The target is a DUF6415 family natural product biosynthesis protein from Streptomyces: MTATRPGVDAMEVHALITEALGATGVLPPHARLAELDEQLREEINRLIPIVRDKSDHTELRSRDWYALQQAADHAEDSLTYKLDEQPLAGALHVAELARRLCALQQAEGAKA

The starting binder is an antibody Fv: VH: QVQLVQSGAEVKKPGASVKVSCKASGYDFDFYRIHWVRQAPGQGLEWMGTIYLNSAYTNYAQKFQGRVSMTRDTSTSTVYMELSSLRYEDTAVYYCARRPPRRTVPDFLVKSELEVYWGQGTLVTVSS VL: QSVLTQPASVSGSPGQSITISCTGTSSDVGVLVRVSWYQQHPGKAPKLMIYEVDERASGVSSRFSGSKSGNTASLTISGLQAEDEADYYCFSSGKSYNRVFGGGTKLTVL

Predicted structure:
């Protein structure tokens, strides 16, 4: 198994986020919303522990510490909702996951 | 009720590997993290690393990097710690411990999840 | 040697208060960021007493309290009782080091 290059992974995640954020305007078929849901959840699950670990090395109860905790808390909360079968509700759901993923990326310090 | 049950004691020769299991019972298992801690006879506690159950994310103490591997099987709620290239100084009791989850659940669930549960410990003896 | 220094032993009489210190080195390496305290009786697994510097774990007596000032964390046990006789460990992360236990403190109740 070969490791994925960081630049390629970042571009793929960016494209994923871009599509998901636009889903309410495009209203993709349910099958595509399901793919977006799965891919967004996978990346969110990858980043949550990284952000949590970063918070363990950040001054307790500082502004930065609260921002890290909030990004992870909101992302974990978003994972408790299931993809809705209704097209607009489903699109809203994947757009929300994308917003939480963006917040996690910012918390990790990946790129603005 | 949360309980951590570890595999039984092991005797290994220098250069071998050991794999200790820790079966955790839990209700919202995916967001928990399990720490591995060891204690040599008559000595203090030593943190070895942490594994998240929902993503298999691991973070190892630098001392063990390259010799330790932590894995999980979510279908059986079990985590594993494997330590390779064993030395005499690896003789210790190995504990798994569940840390409290982050505050992403209702208060009544958070109270029950704030307790830290430890496994009973697994004695690994390295001798020739 | 741990980057977290604890006294090897502390003693007190029933009813007294005692404090166990946990000091990181005075560099960026030894800065205490997130402190927990564990109690361990002989032959038993450790038990979490205090987390996040000053929060008591569920079921822990209010006789136990934690604090931090500068690069020293403290566990204070008031109203000492015989069952408090145990080993006590601080556990912390730092800005530039991963998680580490202090060397431990043996508390004797006289």
């Amino acid at each position: 198994m070969t490791a994925t290059r960081p630049g390629v992974d970042a571009m793929e995640v960016h494209a994923l986020i871009t599509e998901a954020l636009g889903a309410t305007g495009v209203l993709p078929p349910h099958a595509r919303l399901a793919e977006l849901d799965e891919q967004l959840r996978e990346e969110i699950n990858r980043l949550i522990p990284i952000v949590r670990d970063k918070s363990d090395h950040t001054e307790l109860r500082s502004r930065d510490w609260y921002a890290l905790q909030q990004a992870a808390d909101h992302a974990e909360d978003s994972l408790t909702y299931k993809l809705d079968e209704q097209p607009l509700a489903g699109a809203l759901h994947v757009a929300e996951l994308a917003r939480r993923l963006c917040a996690l990326q910012q918390a990790e310090g990946a790129k603005a | 009720q949360v309980q951590l049950v570890q595999s039984g004691a092991e005797v290994k020769k220098p250069g071998a590997s050991v794999k200790v299991s820790c079966k955790a019972s839990g209700y919202d298992f995916d967001f928990y993290r399990i720490h591995w801690v060891r204690q040599a006879p008559g000595q203090g506690l030593e943190w070895m690393g942490t594994i998240y159950l929902n993503s298999a994310y691991t973070n190892y103490a630098q001392k063990f990097q390259g010799r330790v591997s932590m894995t999980r099987d979510t279908s059986t709620s079990t985590v594993y710690m494997e330590l390779s290239s064993l030395r005499y100084e690896d003789t210790a009791v190995y504990y798994c411990a569940r840390r409290p989850p982050r505050r992403t659940v209702p208060d009544f669930l958070v109270k029950s999840e704030l307790e830290v549960y430890w496994g009973q410990g697994t004695l690994v003896t390295v001798s020739s | 040697q741990s980057v977290l220094t604890q006294p090897a032993s502390v003693s007190g009489s029933p009813g007294q208060s005692i404090t166990i210190s946990c000091t990181g080195t005075s560099s960026d390496v030894g800065v205490l960021v997130r402190v927990s305290w564990y109690q361990q009786h002989p032959g038993k697994a450790p038990k979490l007493m205090i987390y996040e510097v000053d929060e008591r774990a569920s079921g822990v007596s209010s006789r136990f309290s934690g604090s931090k000032s500068g690069n020293t964390a403290s566990l204070t046990i008031s109203g000492l009782q015989a069952e408090d006789e145990a080993d006590y460990y601080c556990f912390s992360s730092g800005k530039s080091y991963n998680r580490v236990f202090g060397g431990g403190t043996k508390l004797t109740v006289l």

Binder residues are marked HC (heavy chain) or LC (light chain), unmarked residues belong to the target, and numbering runs sequentially along each chain. All structures and binding effects here come from computation, not experiment.

The site spans a helical surface and an adjoining loop. On the helices, HC Tyr52 and HC Tyr57 lie against Pro49, and HC Phe31 touches Glu76. The acidic Asp56 forms salt bridges with HC Arg33, LC Arg34 and LC Arg99, the last also reaching Asp53. The light chain covers the loop from Thr58 to Arg61.

Round 1 pairs HC p.Tyr52Met with LC p.Val33Phe, and computed binding goes down sharply. HC Tyr52 had rested on Pro49 and Arg52, and LC Val33 on His57, Thr58 and Glu59. The variant has no reliable placement on the target. Losing a flat ring against proline could be responsible, as could crowding the loop with phenylalanine.

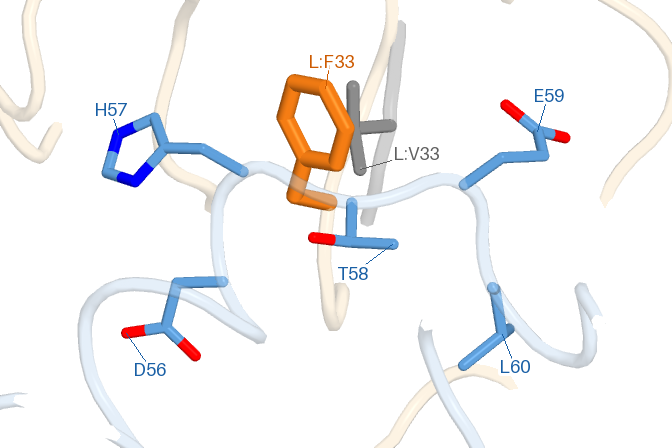
LC p.Val33Phe beside target residues Asp56 to Leu60, with the old side chain gray, the new one orange and the target blue. Here and below, any dashes link polar atoms that lie close in one sampled model; the text counts only contacts that most of the models share.

Round 2 combines HC p.Pro101Lys, HC p.Thr104Pro, HC p.Pro106Ile and LC p.Leu32Ile. The result is predicted to bind better and becomes the best design so far. HC Pro106 had no lasting contact, whereas isoleucine packs against Asp73 and hydrogen-bonds to it through the backbone. Unlike proline, isoleucine has a backbone NH to donate, which may explain the bond. The neighboring HC Val105 also settles onto Tyr66 and Gln69. The other swapped residues touch the target faintly or not at all, though they may shape their loops, so the credit belongs to the set.

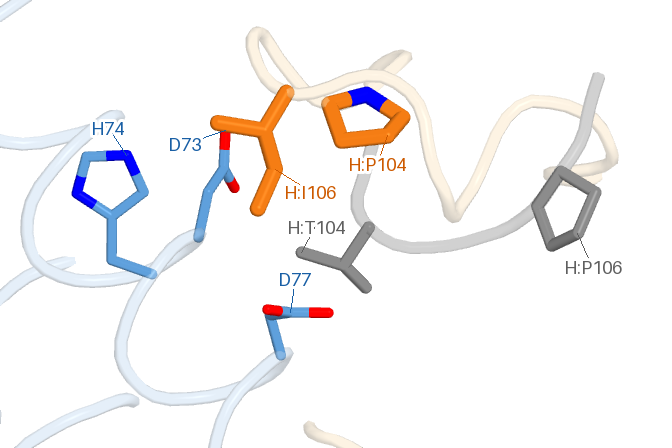
HC p.Thr104Pro and HC p.Pro106Ile near Asp73, His74 and Asp77, with the old binder laid onto the new pose.

Round 3 brings HC p.Arg102Ser, HC p.Pro104Lys, LC p.Glu52Phe and LC p.Lys95His, which together are predicted to be strongly deleterious. HC Arg102 had hydrogen-bonded to Gln69 despite sitting near the like charge of Arg52, and LC Glu52 had leaned on Leu60. The other two positions had little or no contact. No dependable pose emerges, so any relief from charge repulsion seems to be outweighed.

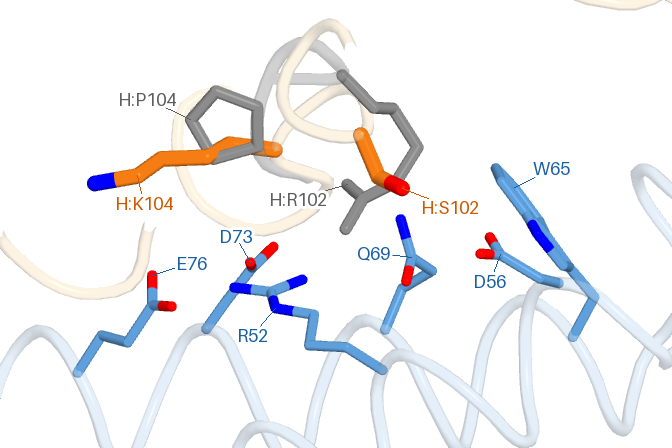
HC p.Arg102Ser and HC p.Pro104Lys with Arg52, Trp65, Gln69 and Asp73.

With HC p.Tyr57Arg and HC p.Ile106Glu, round 4 is predicted to bind far worse. HC Tyr57 had covered the nonpolar Pro49 and Ile50, and HC Ile106 had sat against Asp73. The new pose is uncertain, but both swaps look chemically awkward: one brings a charge to a greasy patch, and the other puts an acid beside an acid.

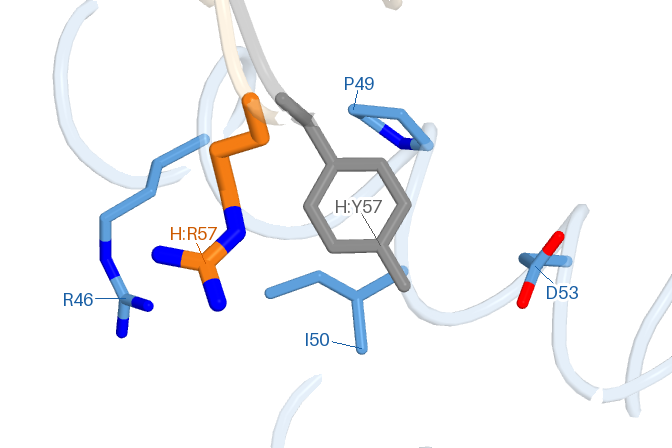
HC p.Tyr57Arg near Pro49, Ile50 and Asp53, with the variant laid onto the earlier design's pose.

Round 5 tries HC p.Arg33Lys, HC p.Ile106Leu, LC p.Asp54Thr and LC p.Asn98Leu. Computed binding falls steeply. HC Lys33 keeps the salt bridge to Asp56, and LC Leu98 only grazes His57, as asparagine did. However, neutral LC Thr54 gives up the salt bridge to Arg61. HC Leu106 packs on His74 and Asp77 but loses the backbone bond to Asp73, and HC Val105 leaves Tyr66. Leucine branches farther from the backbone than isoleucine and may seat the loop differently, although its effect is not isolated.

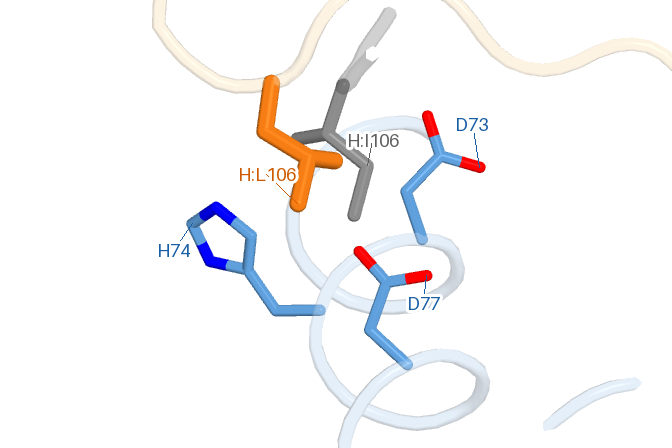
HC p.Ile106Leu beside Asp73, His74 and Asp77.

In round 6, HC p.Tyr57Ala and HC p.Leu109Ile are predicted to diminish binding greatly, leaving no convincing pose. Alanine is too small to cover Pro49 and Ile50 as the tyrosine ring did. HC Leu109 had no stable target contact, so the missing ring is the more obvious suspect, though a change in loop shape is possible.

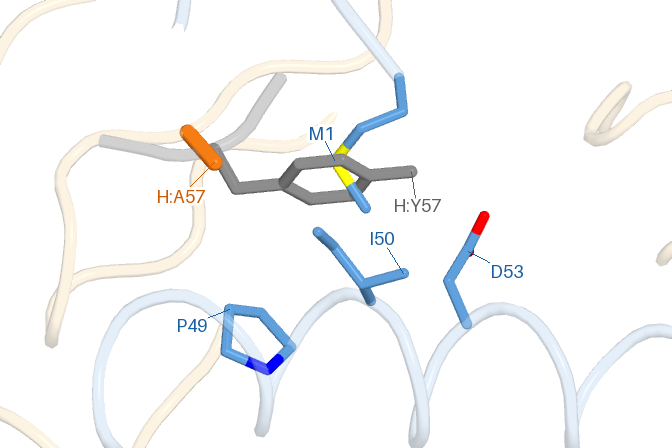
HC p.Tyr57Ala facing Pro49, Ile50 and Asp53.

Round 7 makes the swaps HC p.Tyr57Phe, HC p.Arg102Gly, HC p.Leu109Trp and LC p.Arg99Met. This design is predicted to bind much worse, and its placement is unresolved. Phenylalanine preserves the ring that met Pro49 and Ile50. But methionine cannot replace the salt bridges from LC Arg99 to Asp53 and Asp56, and glycine has no side chain to reach Gln69. With tryptophan adding bulk as well, the round says little about the tyrosine hydroxyl itself.

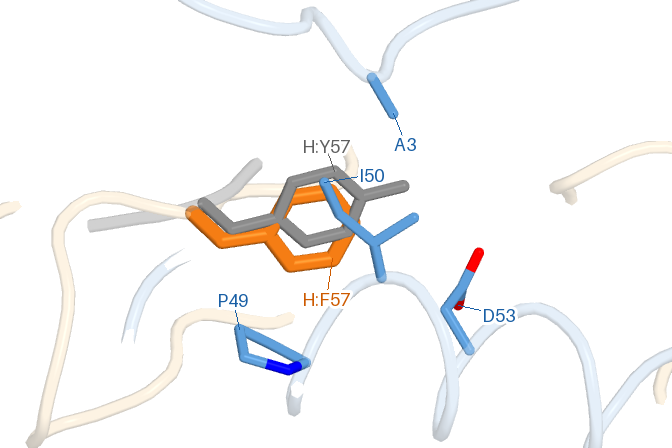
HC p.Tyr57Phe next to Pro49, Ile50 and Asp53.

For round 8, HC p.Arg102Met joins LC p.Gly94Glu, and computed binding drops a long way, with no trustworthy pose. Methionine keeps much of arginine's length but lacks the polar tip that bonded to Gln69. LC Gly94 had made a backbone hydrogen bond to His57, and glutamate may crowd that close approach while bringing negative charge toward Asp56.

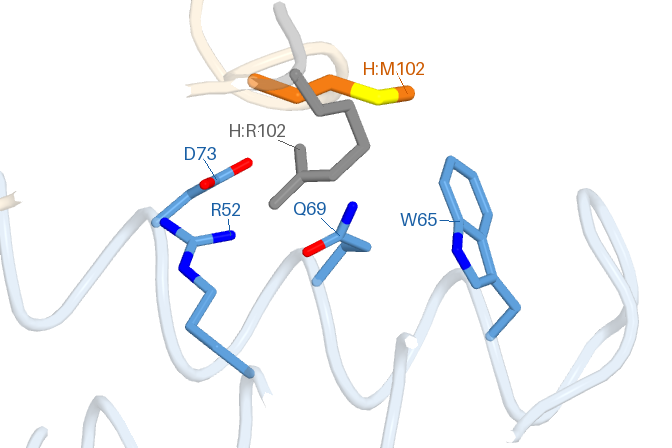
HC p.Arg102Met among Arg52, Trp65, Gln69 and Asp73.

Round 9 introduces HC p.Phe31Ser, HC p.Tyr52Lys, LC p.Val31Gln and LC p.Val33Asp. The predicted effect is heavily deleterious. Polar side chains replace HC Phe31 on Glu76, HC Tyr52 on Pro49, and LC Val33 on His57 and Thr58, while LC Val31 had no regular partner. The variant cannot be placed with confidence, plausibly because so much packing surface goes at once.

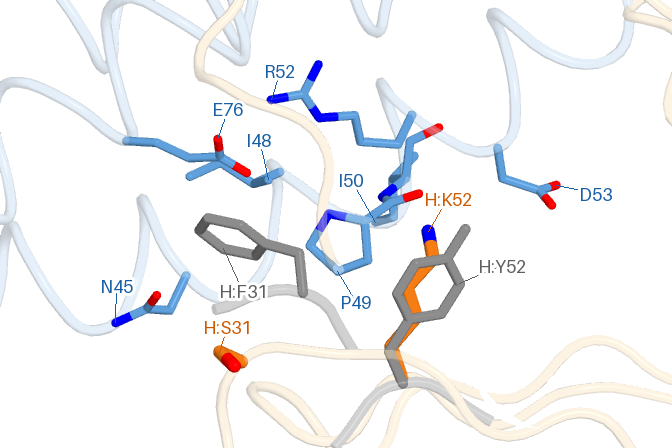
HC p.Tyr52Lys and HC p.Phe31Ser near Pro49, Arg52 and Glu76, with the variant laid onto the earlier design's pose.

LC p.Arg34Tyr and LC p.Glu52Gln make up round 10 and are predicted to diminish binding severely. LC Arg34 had formed a salt bridge with Asp56, hydrogen-bonded to the Ser55 backbone and packed against Leu60, which LC Glu52 also touched. No clear pose remains. Glutamine keeps roughly the shape of glutamate, so the arginine's lost charge and reach are the likelier cause.

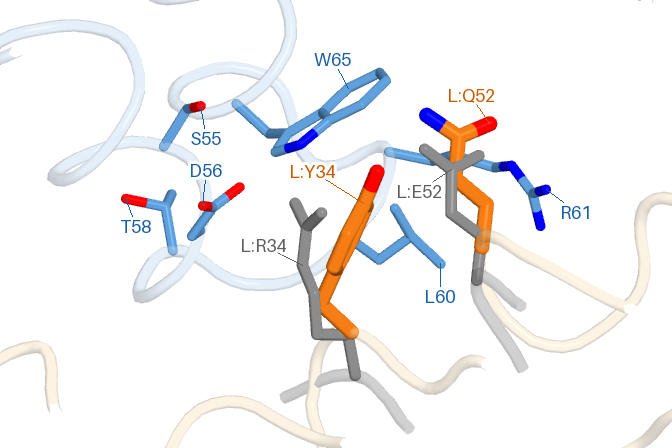
LC p.Arg34Tyr and LC p.Glu52Gln around Ser55, Asp56, Leu60 and Arg61.

Round 11 tests HC p.Arg99His with LC p.Val29Gly. The pair is predicted to boost binding, and this variant takes over as the best design so far. Neither position holds a steady target contact before or after. Elsewhere, HC Tyr52 gains packing on Asp53, HC Asn54 on Pro49 and HC Arg103 on Asp73, while HC Val105 leaves Tyr66 and LC Glu55 loses its salt bridge to Arg61. The swaps may let the loops settle differently, but the contacts do not show how.

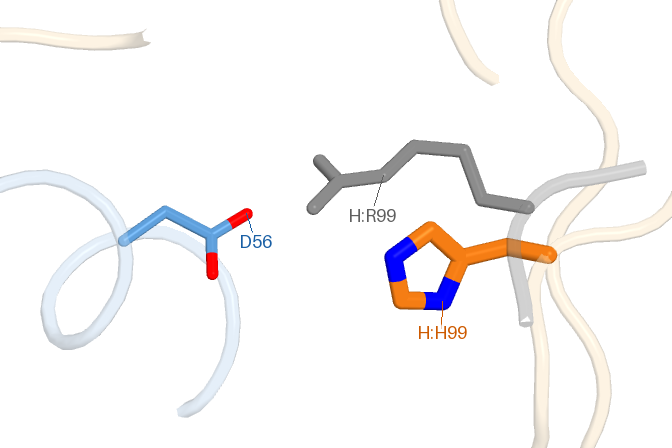
HC p.Arg99His, shown with the target's Asp56.

Round 12 applies HC p.Ser55Trp and HC p.Lys101His, and computed binding goes down. HC Ser55 had only brushed the target, whereas tryptophan packs on Asn45, Ile48, Pro49 and Glu76. HC position 101 trades a faint touch on Glu76 for one on Arg52. The pose moves: LC Ser93 gains packing on His57, but HC Phe31 comes off Glu76 and Leu79, and HC Tyr52 off Pro49. The large ring appears to win its contacts at the expense of existing ones.

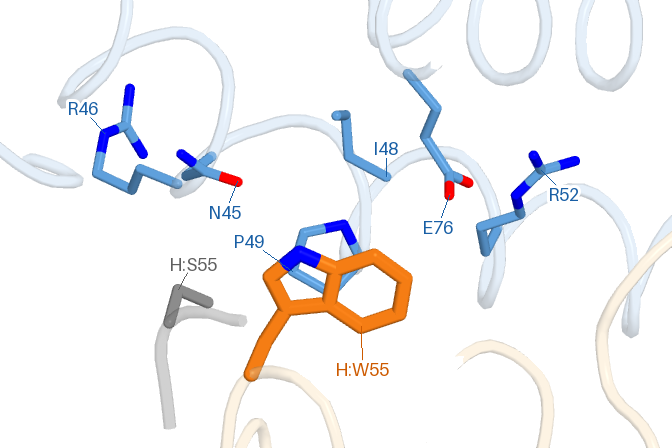
HC p.Ser55Trp with Asn45, Ile48, Pro49 and Glu76.

In round 13, HC p.Tyr52Arg plus HC p.Thr58Ile is predicted to bind far worse, without a credible pose. HC Tyr52 had packed on Pro49 and Asp53 and hydrogen-bonded to the latter, while HC Thr58 had no lasting contact. Arginine might seem a good partner for Asp53, but like methionine and lysine before it, it replaces a rigid ring with a flexible chain, which may suit Pro49 poorly.

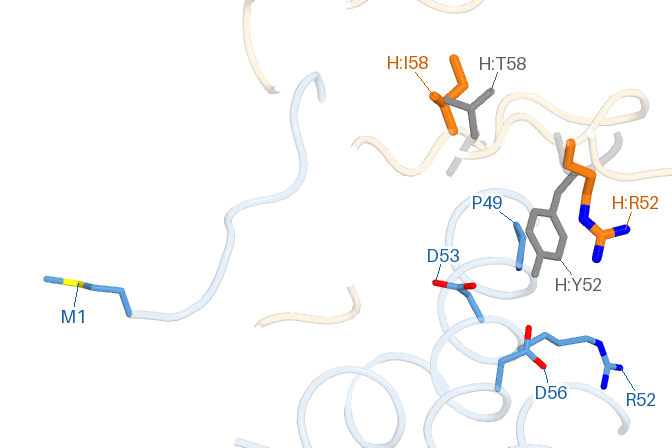
HC p.Tyr52Arg and HC p.Thr58Ile near Pro49, Arg52 and Asp53.

Round 14 combines HC p.Asn54Val, HC p.Asn59Tyr, LC p.Arg34Phe and LC p.Glu52Phe, a set predicted to be strongly deleterious. HC Val54 and HC Tyr59 merely pack against Asn45 and Asp53, where the asparagines had made hydrogen bonds. LC Phe34 still touches Asp56 but loses the salt bridge and the bond to Ser55. HC Tyr52 and HC Tyr57 also let go of Asp53. LC Phe52 adds packing on Trp65 and a backbone bond to Arg61, and LC Glu55 regains its salt bridge, but these gains apparently cannot repay the polar contacts lost.

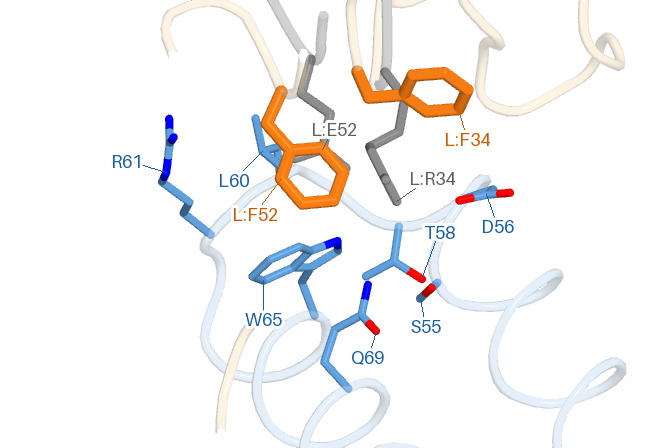
LC p.Arg34Phe and LC p.Glu52Phe amid Asp56, Leu60, Arg61 and Trp65.

The best design overall comes from round 11. It carries HC p.Arg99His, HC p.Pro101Lys, HC p.Thr104Pro, HC p.Pro106Ile, LC p.Val29Gly and LC p.Leu32Ile, and is predicted to bind far better than the start, with moderate confidence in the modelled interface.

Its sequence is: VH: QVQLVQSGAEVKKPGASVKVSCKASGYDFDFYRIHWVRQAPGQGLEWMGTIYLNSAYTNYAQKFQGRVSMTRDTSTSTVYMELSSLRYEDTAVYYCARHPKRRPVIDFLVKSELEVYWGQGTLVTVSS VL: QSVLTQPASVSGSPGQSITISCTGTSSDGGVIVRVSWYQQHPGKAPKLMIYEVDERASGVSSRFSGSKSGNTASLTISGLQAEDEADYYCFSSGKSYNRVFGGGTKLTVL

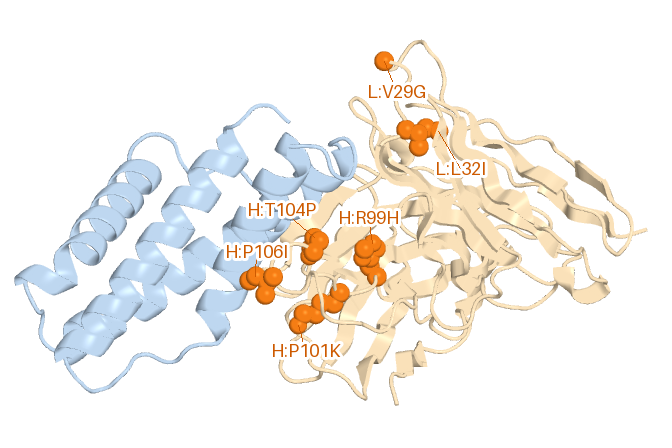
The whole final complex, with the target pale blue, the binder pale orange and side chains that differ from the start as orange spheres.

Since every round changes several residues, the preferences at single positions are inferences. The predictions favor positive charge facing Asp53 and Asp56, supplied by HC Arg33, LC Arg34 and LC Arg99, with hydrogen-bonding asparagines at HC 54 and 59. They favor tyrosines at HC 52 and 57 over the Pro49 patch, and phenylalanine at HC 31 against Glu76 and Leu79. Along the target's loop, they favor compact LC Val33 and LC Gly94, with LC Asp54 opposite Arg61 and LC Lys68 opposite Glu59.

The helix around Asp73 is best served in these models by HC Pro104, HC Val105 and HC Ile106, which provide packing and backbone hydrogen bonds, with HC Arg103 pairing with Asp77. Every design that replaces HC Arg102 fares much worse, so it seems worth keeping too. The predictions argue against acids near the target's aspartates, bulk that displaces existing contacts, and nonpolar groups in place of salt bridges and hydrogen bonds.